The surface that this nanobody covered was a helical stretch near the C-terminal end of a LysR family transcriptional regulator from Marinilabiliales. It was rich in acidic side chains at one end, mostly hydrophobic in the middle, and bordered by lysine and glutamine at the other end. The structures and binding effects I describe were all computed, and however plausible they seem, none was measured.

The target sequence was: MTEVELHIHVNKDGKLLVTPERIHLLRLIEETGSLLTASKQVGVSYNKAWKMIDAMNSISSSPVVSKQRGGSGGGGAVVTDFGRLILDEYAVMEKVVSQFTQKFNAEINM

The starting nanobody was: QVQLVESGGGVVQAGGSLRLSCAASGSGAIILAMAWYRQAPGNVRRLVAAIITMNNDLNYEDSVRGRFTISRDNAENTVSLQMNSLKPEDTAIYYCNVLFLKPGSTVFRRSWGQGTQVTVSS

Modelled complex:
């Protein structure tokens, strides 16, 4: 079966700020309150999850995730209010992209 | 560029209603989504409601669902927000937002309005 996949990357000042993997991590941090649990569900190492957070925080104009040592589940991580704005804006783009993907897959003959 | 002008804000008593309107203007843009965000004092902007132009799919923040209604006018370049049963917590600057493409581009672009104040007094 031939399928089109569309992925959203958000660049800020030429640097990669947001990817589908980073959005997935943010949502799971918000849901679970635990970076360790979120990293396992995303399927990345704990160290990689911290590097993803560090990258987002360094590129964005405000912290996306606040770090907190010693939280339950392997270190506290909290999505900030700015992180929630990123999630809001990304969700609108996801809906648009989903509609394009459905349209392309209905017409593809490869 | 798409220029956005919001209108309809003001001061209203709790339980009252307001209707916000946003007119999009500019050259040849393909509007993909239209949305309202709000920014309460000391906070960042947060999504209130969105409409996806391809199939009129709607999205609402939980706290406004059932009270607010987003809609587009027949012209497709005007979006409105009917706000009923207003609460003091709805006090904010409300911003119109559009997601769009220029013809021939695959890069999503966004425009923001300058904002319109809504104040709900108890």
């Amino acid at each position: 079966m031939t399928e089109v996949e569309l992925h959203i990357h958000v660049n800020k000042d030429g640097k990669l700020l947001v990817t589908p993997e980073r959005i997935h991590l943010l949502r799971l941090i918000e849901e679970t309150g635990s970076l360790l649990t979120a990293s396992k569900q995303v399927g990345v190492s704990y160290n990689k999850a911290w590097k993803m957070i560090d990258a987002m925080n360094s590129i964005s104009s405000s912290p996306v995730v606040s770090k907190q040592r010693g939280g339950s589940g392997g270190g506290g991580a909290v999505v900030t209010d700015f992180g929630r704005l990123i999630l809001d804006e990304y969700a609108v783009m996801e809906k648009v992209v989903s509609q394009f993907t459905q349209k392309f897959n209905a017409e593809i003959n490869m | 560029q798409v220029q956005l002008v919001e209108s309809g804000g003001g001061v209203v008593q709790a339980g009252g209603s307001l209707r916000l309107s946003c007119a999009a203007s500019g050259s040849g843009a393909i509007i993909l989504a239209m949305a309202w965000y709000r920014q309460a004092p000391g906070n960042v902007r947060r999504l209130v409601a969105a409409i996806i132009t391809m199939n009129n799919d709607l999205n609402y923040e939980d706290s406004v669902r059932g009270r607010f209604t987003i809609s587009r006018d027949n012209a497709e370049n005007t979006v409105s927000l009917q706000m009923n049963s207003l609460k003091p917590e709805d006090t904010a600057i409300y911003y119109c937002n559009v997601l769009f493409l220029k013809p021939g581009s695959t890069v999503f672009r966004r425009s923001w309005g300058q904002g319109t104040q809504v104040t709900v007094s108890s």

I number residues sequentially along each chain, without an antibody numbering scheme, and every substitution was in the binder. At the start, the binder's framework covered the acidic end: V44 lay against target D81, Y37 against L85 and E89, and L47 against D88 and V92, while R46 formed a salt bridge with D88. CDR1 and CDR3 met the hydrophobic middle, and CDR2 reached target K95 through F100. Each new design was built from the best design so far and compared with it.

We begin in CDR2, with N to Y at position 55 and D to E at position 57. N55 had hydrogen bonded to target Q99, while D57 only grazed K95 and Q99. Predicted affinity rose, and both substitutions were carried forward. Y55 packed against Q99 and made a backbone hydrogen bond with it, and E57 gained a salt bridge to K95 and a hydrogen bond to Q99, probably through its longer reach. Binder M54 also picked up target K103, and N59 hydrogen bonded to K95.

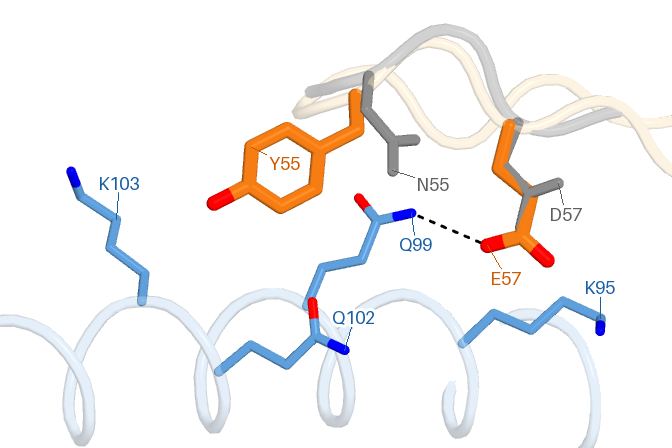
N to Y at position 55 and D to E at position 57 near target K95 and Q99, with old side chains gray, new ones orange and target residues blue. These views use one predicted model apiece and draw its polar contacts as dashes; the text counts only contacts that most of the models share.

Next came I to S at position 52 and Y to Q at position 55. The isoleucine had rested on target K95, V96 and Q99, and the tyrosine on Q99. This was expected to be a much weaker binder. No reliable complex emerged, so I can only suggest that the smaller, polar replacements gave up useful packing.

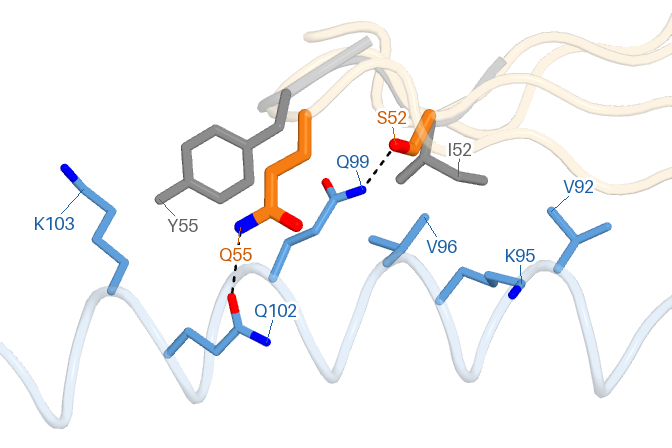
I to S at position 52 and Y to Q at position 55, beside target K95, V96 and Q99.

In CDR3, L to V at position 99 accompanied F to S at position 108. Both old residues had touched target M93, and the phenylalanine also reached V96 and V97. Predicted affinity fell sharply. The binder's placement became uncertain, plausibly because shortening both side chains uncovered the hydrophobic middle.

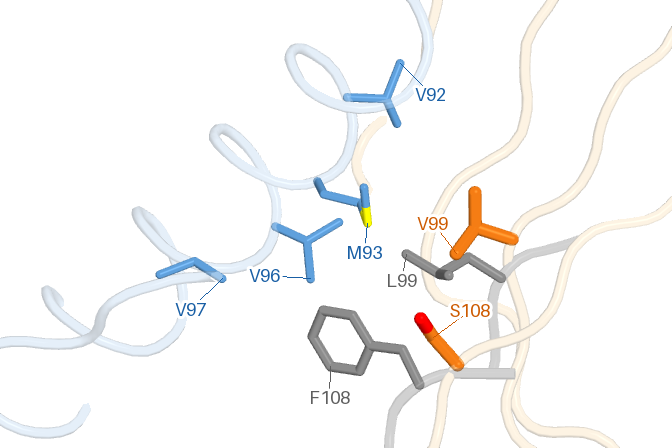
L to V at position 99 and F to S at position 108, near target M93, V96 and V97.

Another design combined I to F at position 52, over target K95, V96 and Q99, with Y to L at position 55, against Q99. It was expected to bind far more weakly, and its geometry was unresolved. Both replacements were hydrophobic, which suggested that shape mattered as well as greasiness.

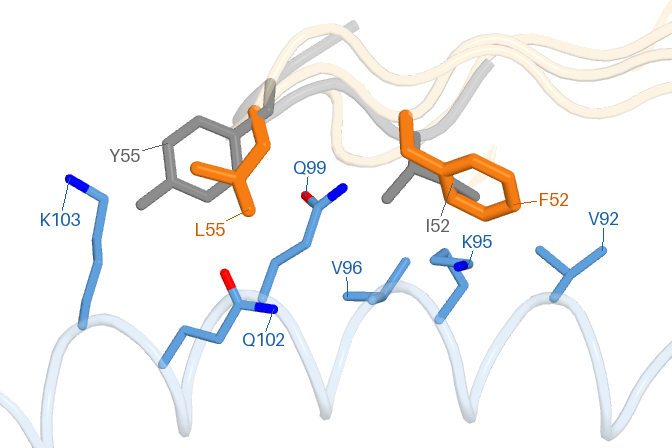
I to F at position 52 and Y to L at position 55, with target K95, V96 and Q99.

The same residues, on the same target contacts, then underwent I to L at position 52 and Y to S at position 55. Predicted affinity fell. L52 no longer reached V96, S55 hydrogen bonded to Q99 without packing against it, and binder E57 lost its salt bridge to K95. A looser fit across CDR2 was the likely cause.

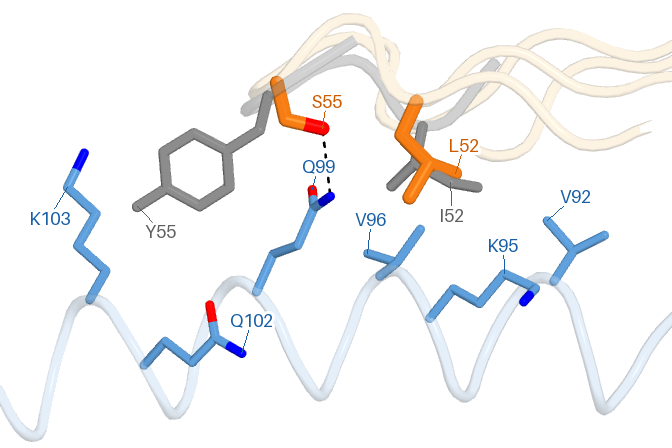
I to L at position 52 and Y to S at position 55, alongside target K95, V96 and Q99.

I to V at position 52 was paired with N to D at position 59. The isoleucine had spanned target K95, V96 and Q99, and the asparagine had packed and hydrogen bonded with K95. Predicted affinity was essentially unchanged, and neither substitution was kept. Valine, β-branched like isoleucine, preserved the packing. D59 still touched K95 but lost the hydrogen bond and, despite its charge, formed no salt bridge.

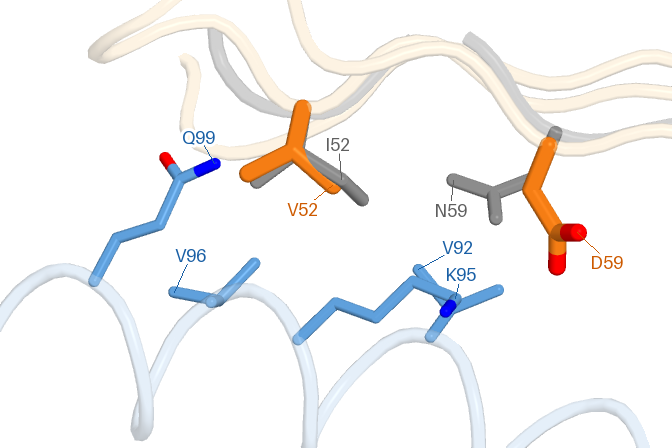
I to V at position 52 and N to D at position 59, near target K95, V96 and Q99.

L to I at position 32, in CDR1, came with Y to Q at position 55. The leucine had lain on target V96 and F100, and the tyrosine on Q99. A much weaker binder was predicted. With no dependable structure, I could not separate the altered branching at 32 from the missing ring at 55.

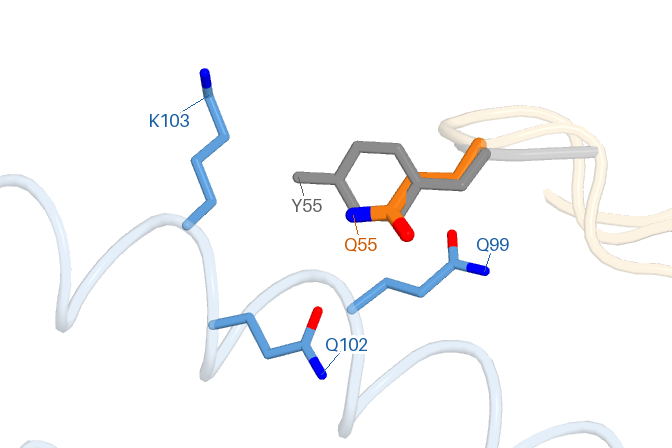
Y to Q at position 55, beside target Q99, Q102 and K103.

I to V at position 52 returned, now with M to G at position 54. I52 had covered target K95, V96 and Q99, and M54 had covered Q99, F100 and K103. Predicted affinity dropped steeply, and no convincing arrangement was found. Since valine had been tolerated earlier, suspicion fell on glycine, which removes the side chain and makes a loop more flexible.

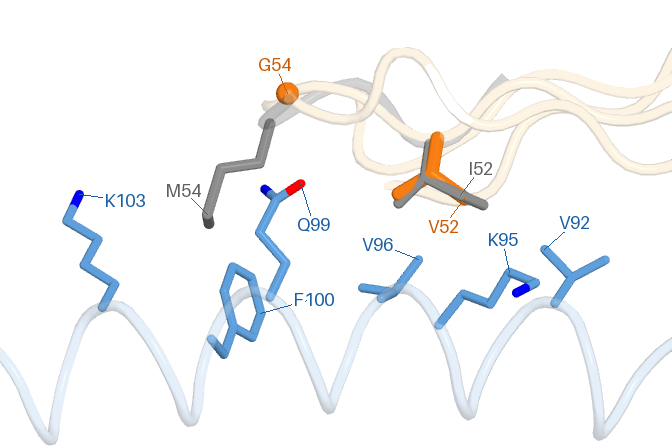
I to V at position 52 and M to G at position 54, with target V96, Q99, F100 and K103.

Then came M to R at position 54 and F to L at position 108. The methionine had touched target Q99, F100 and K103, and the phenylalanine M93, V96 and V97. This design was expected to be a far weaker binder. R54 kept only its packing on F100 and brought a positive charge near K103, L108 touched only M93, and binder Y55 lost its backbone hydrogen bond. Charge repulsion probably contributed.

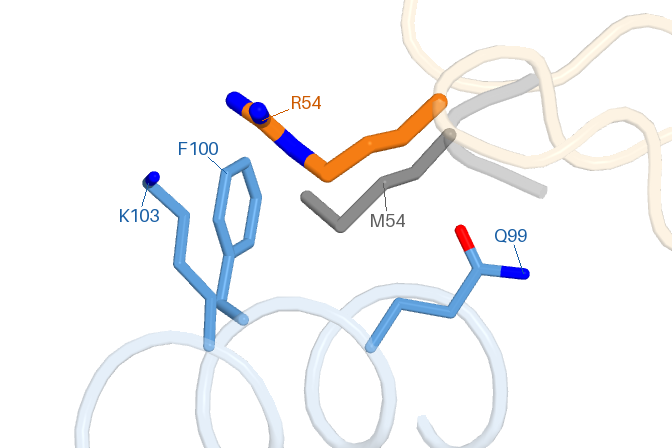
M to R at position 54, near target Q99, F100 and K103.

A to L at position 33 was tried with Y to F at position 55. The alanine had only brushed target V92 and V96, while the tyrosine lay against Q99. Predicted affinity fell a long way. The complex could not be modelled with confidence; leucine may have crowded a tight space, although the lost hydroxyl could also have mattered.

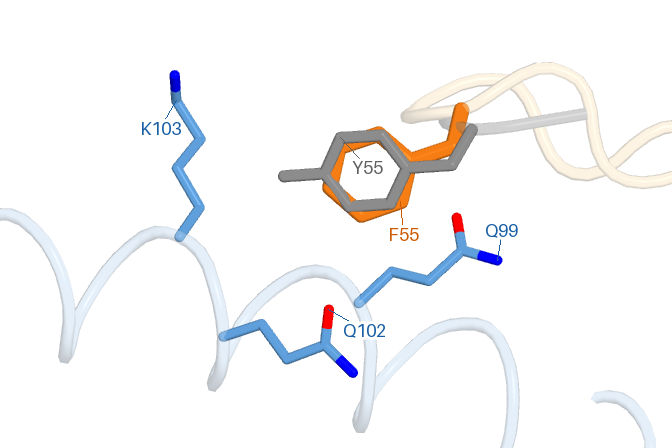
Y to F at position 55, with target Q99, Q102 and K103.

The next pair was M to L at position 54, facing target Q99, F100 and K103, and F to M at position 108, facing M93, V96 and V97. The result was expected to be a stronger binder, and it became the best design so far. L54 held the same contacts, perhaps at a lower cost in flexibility than methionine. M108 touched only M93, so the contacts alone did not explain the gain.

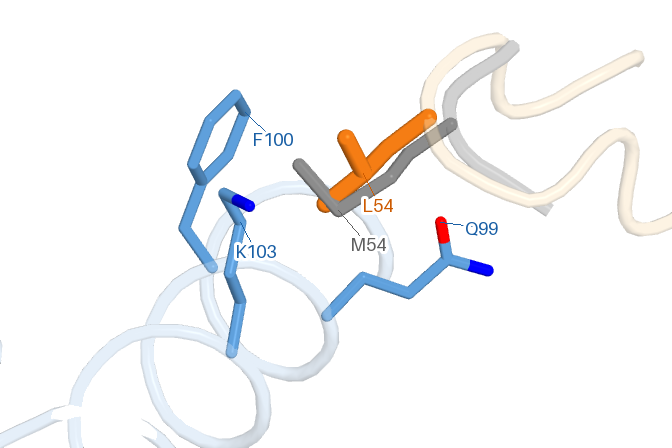
M to L at position 54, against target Q99, F100 and K103.

On that background came Y to F at position 55, which had engaged target Q99, and L to Y at position 99, which had packed on target M93. Predicted affinity declined. F55 preserved the contacts with Q99, while binder Y99 kept M93 and added V92 and a hydrogen bond to E89. These additions did not account for the decline, which might have reflected strain from the larger residue or the hydroxyl missing at 55.

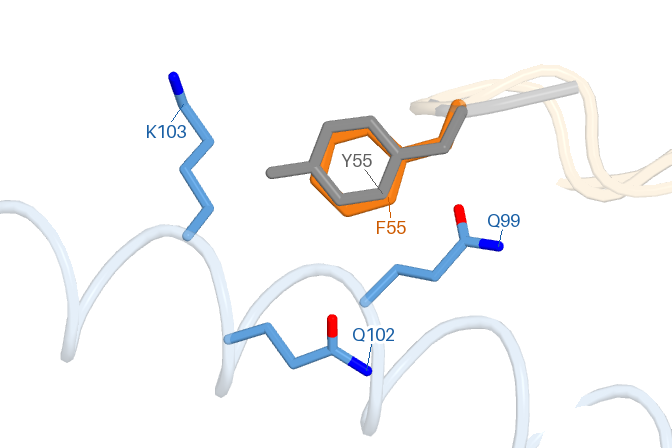
Y to F at position 55, next to target Q99, Q102 and K103.

L to E at position 32 was combined with R to K at position 110. The leucine had touched target V96 and F100, and the arginine had packed against E89 and formed a salt bridge with it. Predicted affinity held about level, and the design was set aside. E32 kept the packing, presumably through its methylene groups, and K110 kept the salt bridge. Binder M108 shifted from M93 to V96.

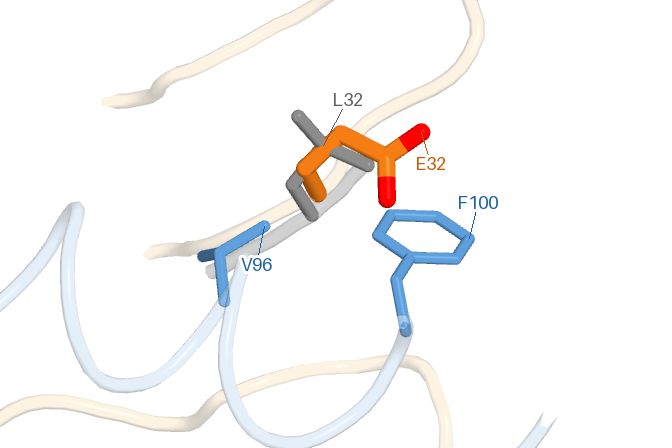
L to E at position 32, by target V96 and F100.

Within CDR1, L to V at position 32 joined A to G at position 33. The leucine had packed on target V96 and F100, and the alanine had barely reached V92 and V96. This was expected to be a much weaker binder, with no trustworthy placement. Like isoleucine earlier, valine branches near the backbone and may have fitted poorly, while glycine may have loosened the loop.

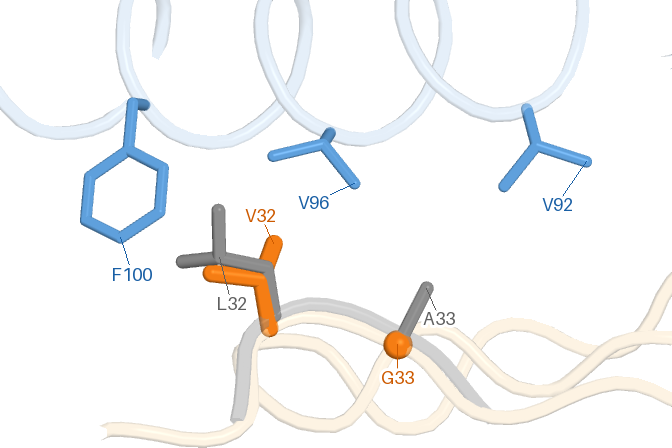
L to V at position 32 and A to G at position 33, laid onto the earlier design's pose near target V92, V96 and F100.

I to P at position 52 came with R to K at position 110. I52 had sat on target K95, V96 and Q99, and R110 had paired with E89. Predicted affinity went down. K110 retained its contacts, but P52 touched only Q99, and binder E57 lost its hydrogen bond there, although binder A50 gained contact with V92. Proline, short and restrictive to the backbone, seemed the likelier cause.

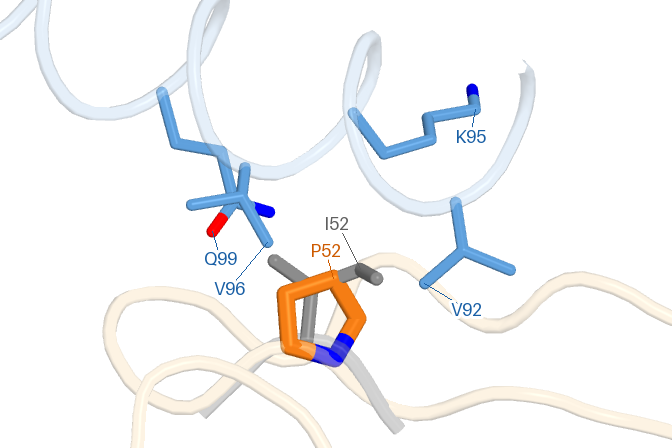
I to P at position 52, near target K95, V96 and Q99.

In CDR3, T to L at position 106 accompanied R to P at position 110. The threonine had no persistent target contact, while the arginine formed the salt bridge with target E89. Predicted affinity rose, and both substitutions passed into the best design so far. Neither new residue steadily touched the target, so the contacts offered no explanation. Proline may have stiffened the loop favorably, but its effect was not isolated.

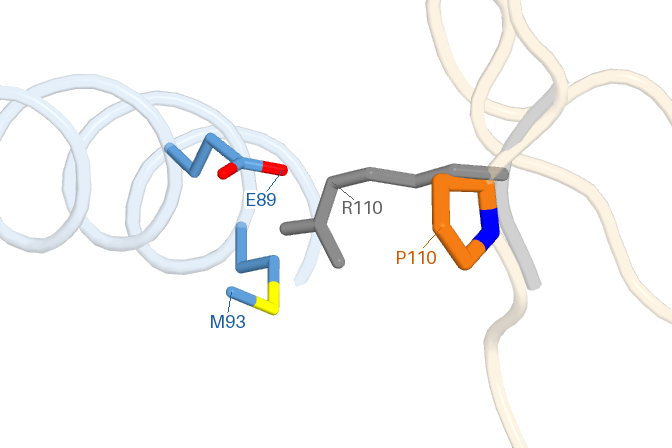
R to P at position 110, with target E89 and M93.

Y to Q at position 55, against target Q99, was then paired with L to D at position 99, against target M93. The design was expected to bind much more weakly and yielded no credible complex. Placing a carboxylate on a hydrophobic surface was probably costly, though glutamine at 55 had also appeared in earlier large losses.

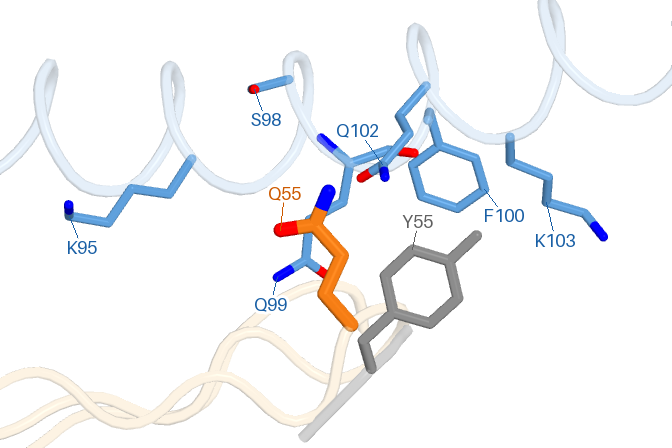
Y to Q at position 55, laid onto the earlier design's pose beside target Q99, Q102 and K103.

A to V at position 29 and L to V at position 101 replaced residues with no lasting target contact. Predicted affinity scarcely moved, and the design was not retained. The valines also stayed off the target, which probably explained the tolerance, although binder N59 lost its hydrogen bond to K95.

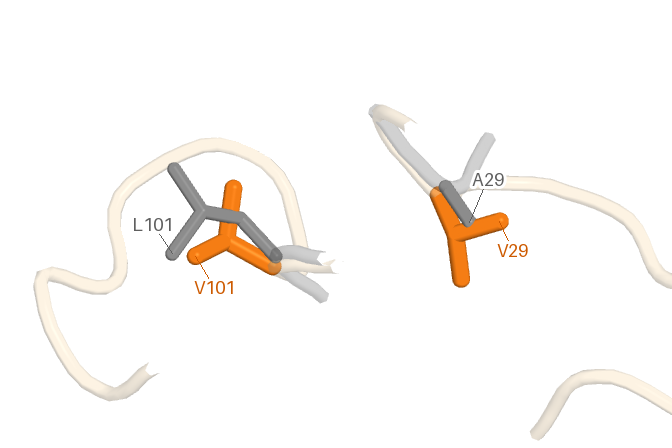
A to V at position 29 and L to V at position 101, with no target residue close enough to be drawn.

Y to T at position 55 was combined with M to W at position 108. The tyrosine had engaged target Q99, and the methionine M93. Predicted affinity fell greatly. Yet T55 kept its contacts and added a hydrogen bond to Q99, and W108 spread over M93, V96 and V97. Binder L54 did lose K103, hinting that tryptophan's bulk displaced the binder, but the contacts explained little of so large a drop.

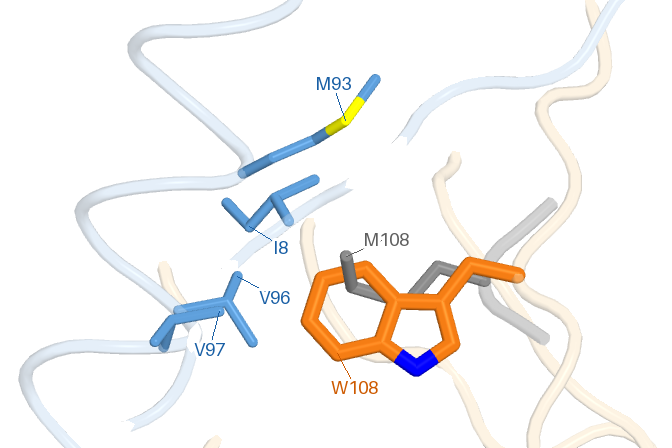
M to W at position 108, near target I8, M93, V96 and V97.

The best design overall was therefore the one that introduced L106 and P110, also carrying L54, Y55, E57 and M108. It was expected to be a far stronger binder than the start, and its interface was predicted with confidence.

Its sequence was: QVQLVESGGGVVQAGGSLRLSCAASGSGAIILAMAWYRQAPGNVRRLVAAIITLYNELNYEDSVRGRFTISRDNAENTVSLQMNSLKPEDTAIYYCNVLFLKPGSLVMRPSWGQGTQVTVSS

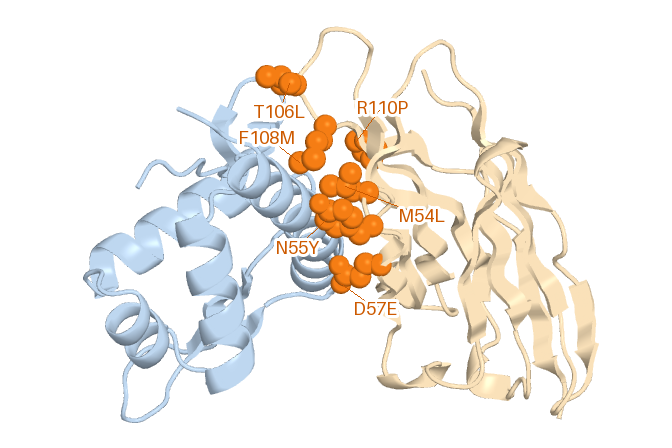
The whole final complex, with the target pale blue, the binder pale orange and side chains that differ from the start as orange spheres.

So what did this target want from a binder? The predictions favored a close fit of CDR2 against target K95, V96, Q99, F100 and K103. That meant β-branched isoleucine or valine at binder position 52, uncharged, hydrophobic leucine at 54, tyrosine at 55, and polar partners for Q99 and K95 in E57 and N59. Every design that replaced Y55 had lower predicted affinity, though each carried a second substitution.

Over the hydrophobic middle, the predictions favored medium-sized nonpolar residues, L99 and M108, against target M93. Binder L32 covered V96 and F100, with glutamate also tolerated, and position 33 stayed alanine. Framework residues Y37, V44, R46 and L47 held the acidic end throughout the retained designs but were never varied, whereas the salt bridge from position 110 to target E89 appeared dispensable.

With the caution that substitutions always came in pairs, the predictions argued against positive charge near target K103, acid against M93, glycine at binder position 33 or 54, β-branching at 32, and very small or very bulky side chains at 52 and 108. They favored a good fit over simply adding contacts.